Side-chain swaps in a minibinder against TabA

The target was the toxin-antitoxin biofilm protein TabA, from Verrucomicrobiota.

Target sequence: MIHGKLNTPESHAFLLDNPAWKLAFDWLHTVTPATPLGITQLQGEDIYVNVMTYQTLPAEQCRYETHRKYVDLQYTITGAEMIDWLDRSELLPDGGFDEAKDLQFYQPVPTLSRVHMLPGCFAIFYPTDAHRPKVSDTRHGEVFKLVVKMNLKLVS

Starting minibinder: GEDEFIFSYQNSNPNEEDPYVSIGFYLKRGDREAVVMMKVKDKDNIEDYEIVRIIADDKEKALEAFEEAVEESGDDLEELAERAKEAFEELLQ

In silico complex, binder last:
Amino acid sequence: MIHGKLNTPESHAFLLDNPAWKLAFDWLHTVTPATPLGITQLQGEDIYVNVMTYQTLPAEQCRYETHRKYVDLQYTITGAEMIDWLDRSELLPDGGFDEAKDLQFYQPVPTLSRVHMLPGCFAIFYPTDAHRPKVSDTRHGEVFKLVVKMNLKLVS
Amino acid sequence: GEDEFIFSYQNSNPNEEDPYVSIGFYLKRGDREAVVMMKVKDKDNIEDYEIVRIIADDKEKALEAFEEAVEESGDDLEELAERAKEAFEELLQ
């Protein structure tokens, strides 16, 4: 898991020799508070972006998840959330893998580690990084954000 | 400072059960900003819309000004962008 800021080059400069990461981070610099909701393809199905907004919730109402095909580059545009993190090996699955959504949920555990996703913050979650998004930071009610989905074959 | 006005839109995912167009309007003037984001079924029929995000110092005044801009523009999205820009410029005076 990698957590950094778009405007702090040291937090991600080491990724940028990879053309896939460079494409994603270059595109992030074009994002504004008016970036439209929905899906944008940066490189077909190998690299795409989902722009979304939602109300944040207490941690007890949020779920840990992992993905198998894609790596997440999550980025906060406005508002804020907490994203809780654990290594996948520390969690028990909750139901089966949803192949259509590339999604595995996990049984709940008390919060141990979290990242504060303020505007301009990013977080990268690999398939071994279980993450619980949508968690309230008790100061913001809503987050406007995106997730860049990177096919694991491009970044591993 | 220099004003920055951005207007942009895109279609929802084609696999969406209820497809929409998301349209965003943004004006920045120094440290002040105004944002309205809307969903419509069709970019050629913008009068049937839902506001999904609003950022402004006075949200009620911004919403009223934007709703008036939609009404005056009919279903002409370029006209709406011009009217929204003018409305936001007045809001951020």

Every structure and outcome here came from computational prediction, and none was measured in an assay.

1. We begin with a variant that changed the binder's Asn13 to Tyr and Arg53 to Asn. Against the running best, at this point the starting design, it lost heavily on predicted affinity. Asn13, in a loop, had rested against the target's Ile39. Arg53, on the fourth strand, had hydrogen-bonded to the target's Thr78 and Pro33 backbone while lying against Thr53 and Phe144. The variant could not be placed reliably on the target, so there were no new contacts to inspect. Asparagine plausibly lacked the reach to replace arginine, but the bulky tyrosine could also have been responsible.

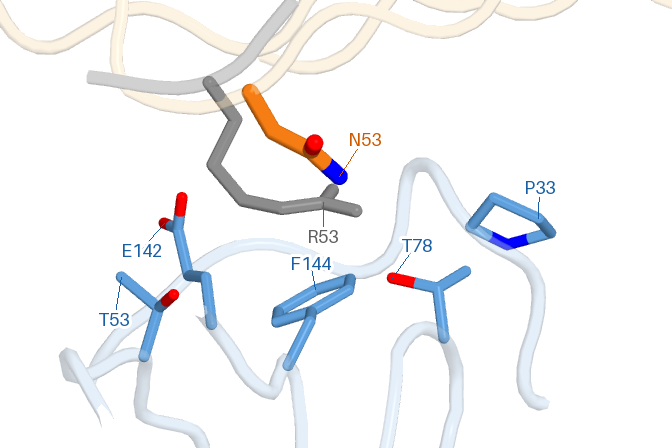
The binder's Arg53 to Asn swap, with the old side chain in gray, the new one in orange, and target residues Pro33, Thr53, Thr78, Glu142 and Phe144 in blue. Each close-up shows one of several predicted models, with close polar atoms joined by dashes; the discussion ignores those that don't recur across predictions.

2. Glu33 to Asp, on the binder's third strand, was a probable wash for binding to the target. The glutamate had only grazed the target's Pro33, and the aspartate made no lasting contact. The swap kept the negative charge and shortened a side chain that apparently contributed little. The starting design remained the running best.

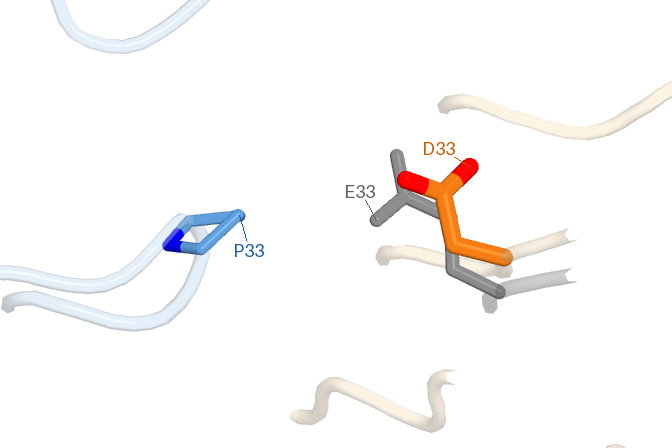
The binder's Glu33 to Asp swap, shown with target Pro33.

3. After Tyr20 to Arg and Ser22 to Phe in the binder, predicted affinity was sharply reduced. Tyr20, in a loop, had just brushed the target's Leu37 and Gly38. Ser22, on the second strand, had fitted against the target's Pro36 and Leu37 and hydrogen-bonded to the Leu37 backbone. No dependable model of the complex emerged with the new residues. Phenylalanine has no hydroxyl and needs far more room than serine, so it may have crowded this close approach, although the arginine's share could not be separated. Neither swap was kept.

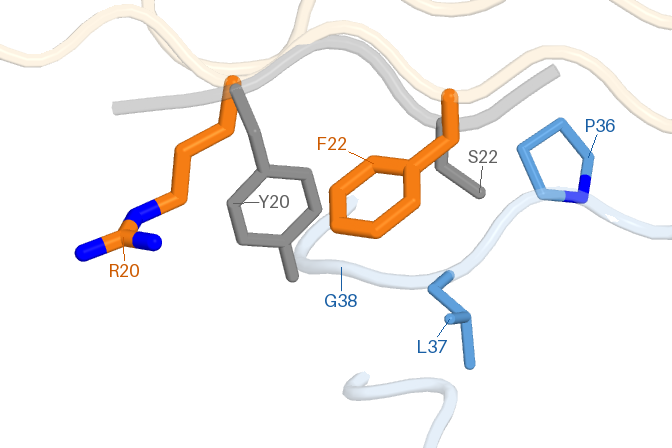
The binder's Ser22 to Phe and Tyr20 to Arg swaps, with target Pro36, Leu37 and Gly38.

4. Next came Ser8 to Glu, on the binder's first strand. Against the running best, this variant won on predicted affinity by a wide margin. The serine had touched the target's Pro36 and hydrogen-bonded to the backbone of its Ala34. The glutamate kept the proline contact and gave up the bond. Meanwhile, the target's Ala34 gained a contact with the binder's Ile6 and lost one with its Met37. The new charge formed no salt bridge, and this modest rearrangement did not readily explain so large a gain. Glu8 was carried forward in the new running best.

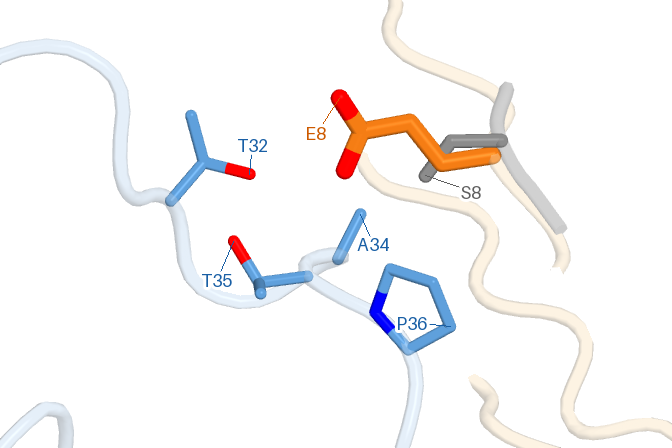
The binder's Ser8 to Glu swap, beside target Thr32, Ala34, Thr35 and Pro36.

5. Glu8 to Ile with Gln10 to Pro, both on the binder's first strand, amounted to a probable severe impairment. Glu8 had leaned on the target's Pro36. Gln10 had lain against the target's Pro36 and Leu37, hydrogen-bonding to their backbones and to Thr40. The variant had no trustworthy bound position. Proline lacks a backbone NH and fits poorly in most strands, so it may have distorted this edge of the binder, but losing the glutamate could have mattered too. The running best stood.

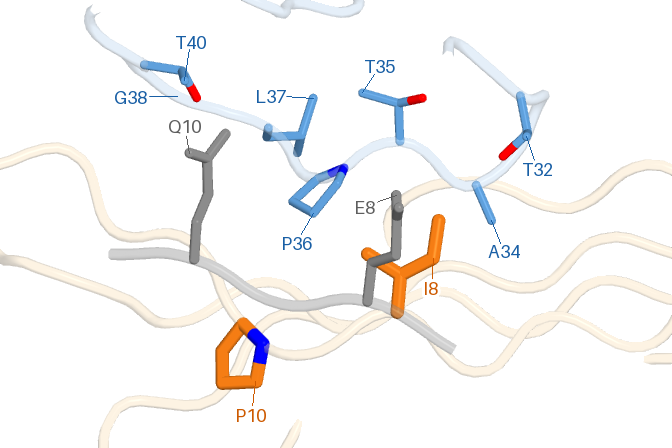
The binder's Gln10 to Pro and Glu8 to Ile swaps, with target residues including Pro36, Leu37, Gly38 and Thr40.

6. Following Tyr9 to Glu and Tyr26 to Gln in the binder, expected affinity fell steeply. Position 9, on the first strand, only skimmed the target's Pro36 with either residue. On the second strand, Tyr26 had sat against the target's Pro33 and Ala34, whereas glutamine made only glancing contact there and with Thr32. The binder's Met37 regained the target's Ala34, but Ile6 lost it, and Ile55 came away from the target's Thr78. An aromatic ring offers proline a broad, flat surface, so its removal at 26 was a likely contributor, though not an isolated one. Both tyrosines stayed.

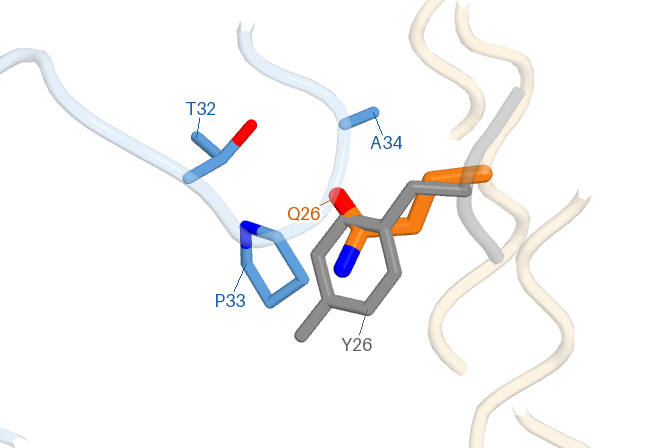
The binder's Tyr26 to Gln swap, with target Thr32, Pro33 and Ala34.

7. Two swaps on the binder's third strand followed, Arg32 to Lys and Val35 to Ala. Against the running best, the variant won on modelled affinity. Neither residue at 32 engaged the target, and trimming Val35 left only a light touch on the target's Pro33. However, the binder's Ile55 now reached Pro33, and its Met37 reached Pro36. Gln10 lost its bond to the target's Pro36 backbone, and Arg53 stopped packing against the target's Thr53. The smaller alanine may have let neighboring side chains settle around the prolines, although the pair was only tested together. Both swaps entered the running best.

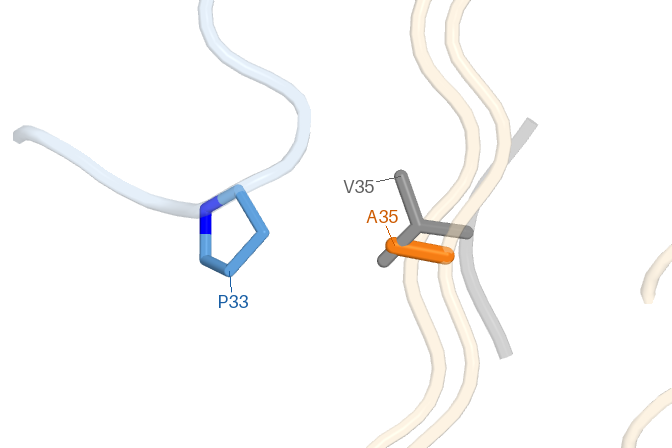
The binder's Val35 to Ala swap, next to target Pro33.

8. Phe7 to Ser with Gln93 to Lys in the binder was a probable major impairment for binding. Neither position held a stable contact with the target, before or after, so the contacts offered no explanation. Phe7 sat on the first strand between the interface residues Ile6 and Glu8, while Gln93 ended the chain. Since side chains alternate faces along a strand, Phe7 may have pointed into the binder's core and supported the binding surface from behind. The variant was dropped.

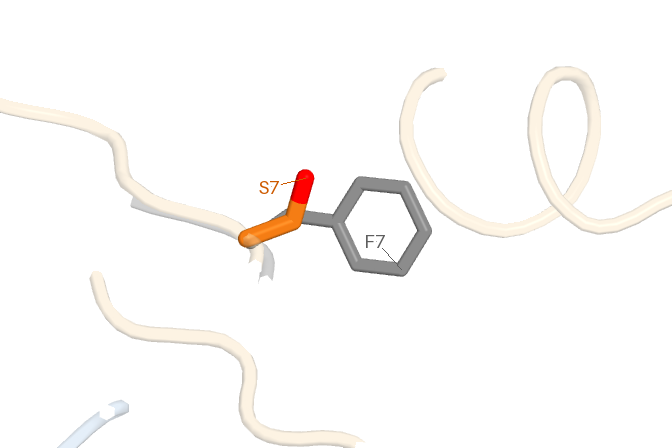
The binder's Phe7 to Ser swap, with no target residue near enough to be drawn.

9. With Ile55 to Lys, on the binder's fourth strand, computed affinity was reduced. Isoleucine had contacted both Pro33 and Thr78 of the target, and lysine retained only Thr78. A flexible, charged side chain was presumably a poorer partner for the nonpolar proline ring, and it found no salt bridge in compensation. The running best kept its isoleucine.

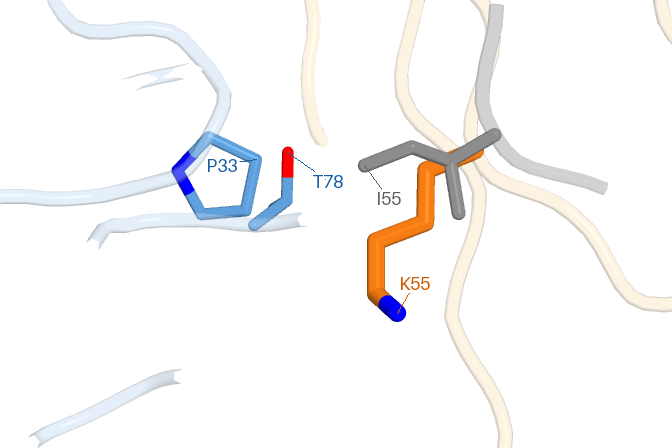
The binder's Ile55 to Lys swap, with target Pro33 and Thr78.

10. Another variant combined the binder's Ala34 to Val with Ile55 to Leu. Against the running best, it won on predicted affinity. Binder position 34, on the third strand, had no persistent target contact in either form. Leu55 held on to the target's Pro33 but let go of Thr78, and the binder's Lys59, on the first helix, gained a salt bridge with the target's Glu142. Valine favors strands and may have firmed up the sheet, while leucine preserved a nonpolar partner for the proline. Neither swap could take sole credit, and both were carried into the running best.

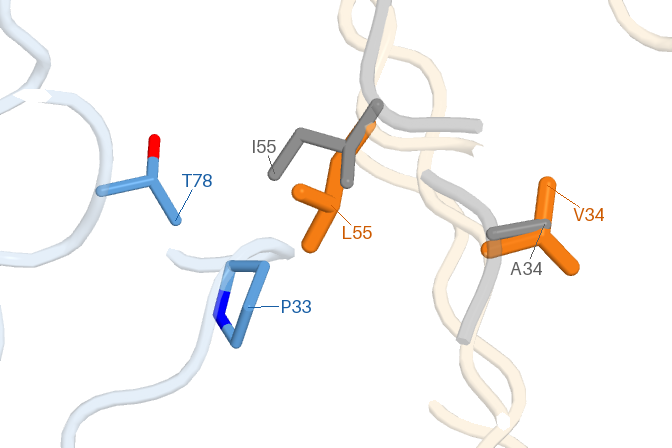
The binder's Ile55 to Leu and Ala34 to Val swaps, with target Pro33 and Thr78.

11. For Tyr9 to Ile with Arg53 to Gln in the binder, the verdict was a probable impairment. Position 9 still only brushed the target's Pro36. By now Arg53 hydrogen-bonded to the target's Thr53 and Thr78, lay against Glu142 and Phe144, and formed a salt bridge with Glu142. Glutamine preserved the threonine bonds and the Phe144 contact but lost Glu142 altogether. Fresh contacts from the binder's Lys39 to target Leu37, and from Leu55 to target Thr78, did not make up the difference. This suggested that the positive charge mattered, though Ile9 may have contributed. Both swaps were discarded.

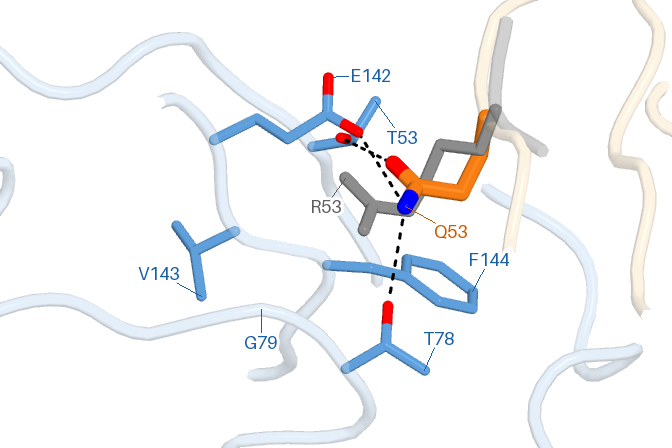
The binder's Arg53 to Gln swap, with target residues including Thr53, Thr78, Glu142 and Phe144.

12. Predicted affinity after the binder's Gln10 to Gly was essentially unchanged. Glutamine had packed against the target's Pro36 and hydrogen-bonded to Thr40 and the Leu37 backbone, while glycine merely grazed Pro36. The binder's Tyr20 and Met37 picked up the target's Leu37, Ser22 and Met37 lost Pro36, and Arg53 no longer packed against Glu142. Perhaps the new packing offset the losses, or Gln10's bonds were worth little more than bonds to water. The running best retained Gln10.

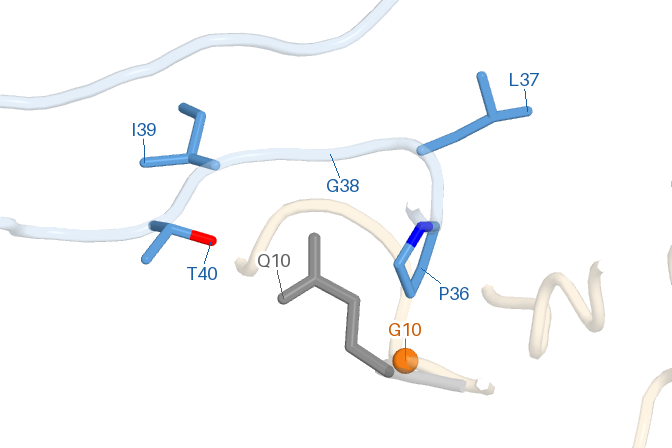
The binder's Gln10 to Gly swap, alongside target Pro36, Leu37, Gly38, Ile39 and Thr40.

13. The binder's Met37 to Arg was then paired with Leu55 to Ala. Against the running best, this variant lost by a large margin on expected affinity. Met37, on the third strand, had spanned the target's Pro36 and Phe144, and Leu55 had covered its Pro33. The variant yielded no credible bound arrangement. Placing a charge between nonpolar rings and removing most of a hydrophobic side chain could each have undermined the interface. Neither swap was adopted.

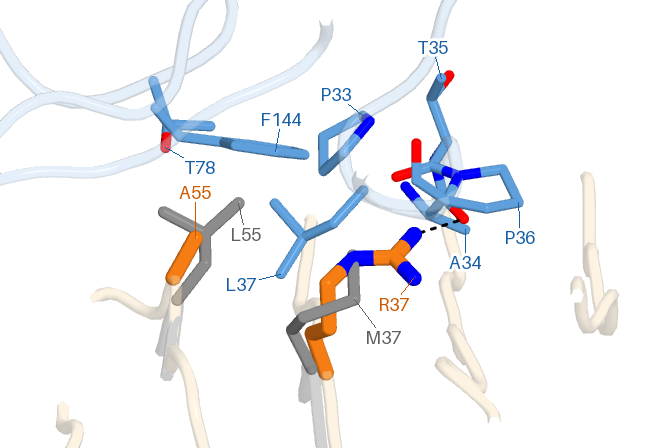
The binder's Met37 to Arg and Leu55 to Ala swaps, with target residues including Pro33, Pro36, Leu37 and Phe144.

14. Lys39 to Arg with Leu55 to Val in the binder came out as a probable large impairment. Lys39, on the third strand, had lightly touched the target's Leu37, and arginine made no regular contact. Val55 still met the target's Pro33. Farther off, the binder's Gln10 gained contacts along target Pro36 to Gly38, but Ile6 lost the target's Thr32 and Ala34, and Tyr26 lost Ala34 as well. The binder seemed to have shifted away from the start of that target loop, though which swap moved it was unclear. The running best was unaltered.

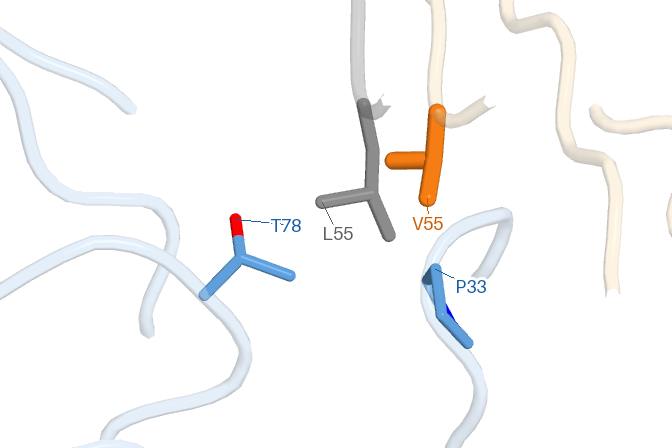
The binder's Leu55 to Val swap, with target Pro33 and Thr78.

15. After Glu8 to Asp in the binder, modelled affinity was about the same. Both side chains rested on the target's Pro36. Together with the earlier gain over serine, this suggested that an acidic residue suited the position and that its exact length mattered little. Glu8 was retained.

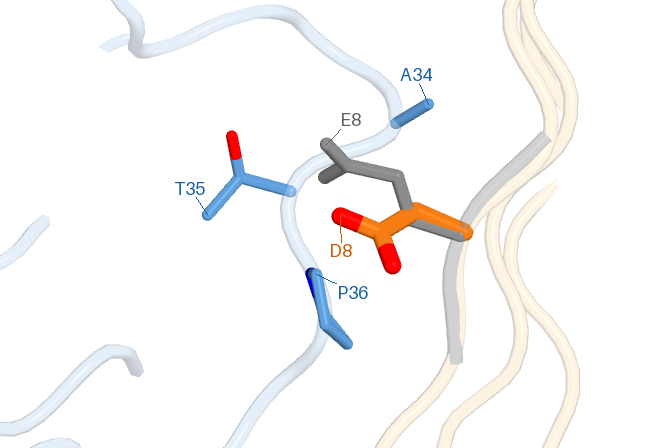
The binder's Glu8 to Asp swap, near target Ala34, Thr35 and Pro36.

The best design overall was variant 10, which carried Ser8 to Glu, Arg32 to Lys, Ala34 to Val, Val35 to Ala and Ile55 to Leu. Its interface was modelled with confidence, and its predicted binding was far better than that of the starting design.

Final minibinder: GEDEFIFEYQNSNPNEEDPYVSIGFYLKRGDKEVAVMMKVKDKDNIEDYEIVRILADDKEKALEAFEEAVEESGDDLEELAERAKEAFEELLQ

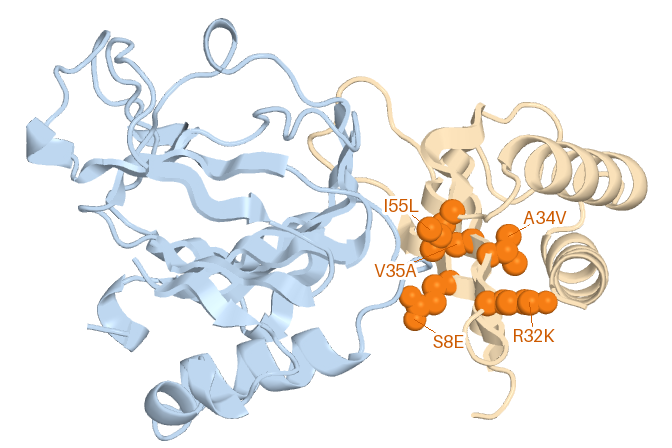
The whole final complex, with the target in pale blue, the binder in pale orange, and side chains that differ from the start as orange spheres.

So what did TabA want from a binder? The predictions favored a sheet that covered the target's loop from Thr32 to Gly38, especially its prolines. Around target Pro33, they favored an aromatic Tyr26, a small Ala35 and a sizeable aliphatic residue such as leucine at binder position 55, with Ile6 against the target's Thr32 and Ala34. Around target Pro36, they favored an acid at binder position 8, a small polar Ser22, and a nonpolar Met37 reaching across to target Phe144. The target's Glu142 was matched by positive charge from Arg53 and Lys59, with Arg53 also bonding to the target's Thr53 and Thr78. Gln10's hydrogen bonds appeared dispensable, and binder position 33 tolerated a shorter acid.

The clearest thing to avoid was lysine at binder position 55. The predictions also disfavored variants with proline at 10, bulk at 22, charge at 37, a neutral residue at 53, a smaller residue at 55, or no aromatic ring at 7 or 26, though each of those warnings came from paired swaps.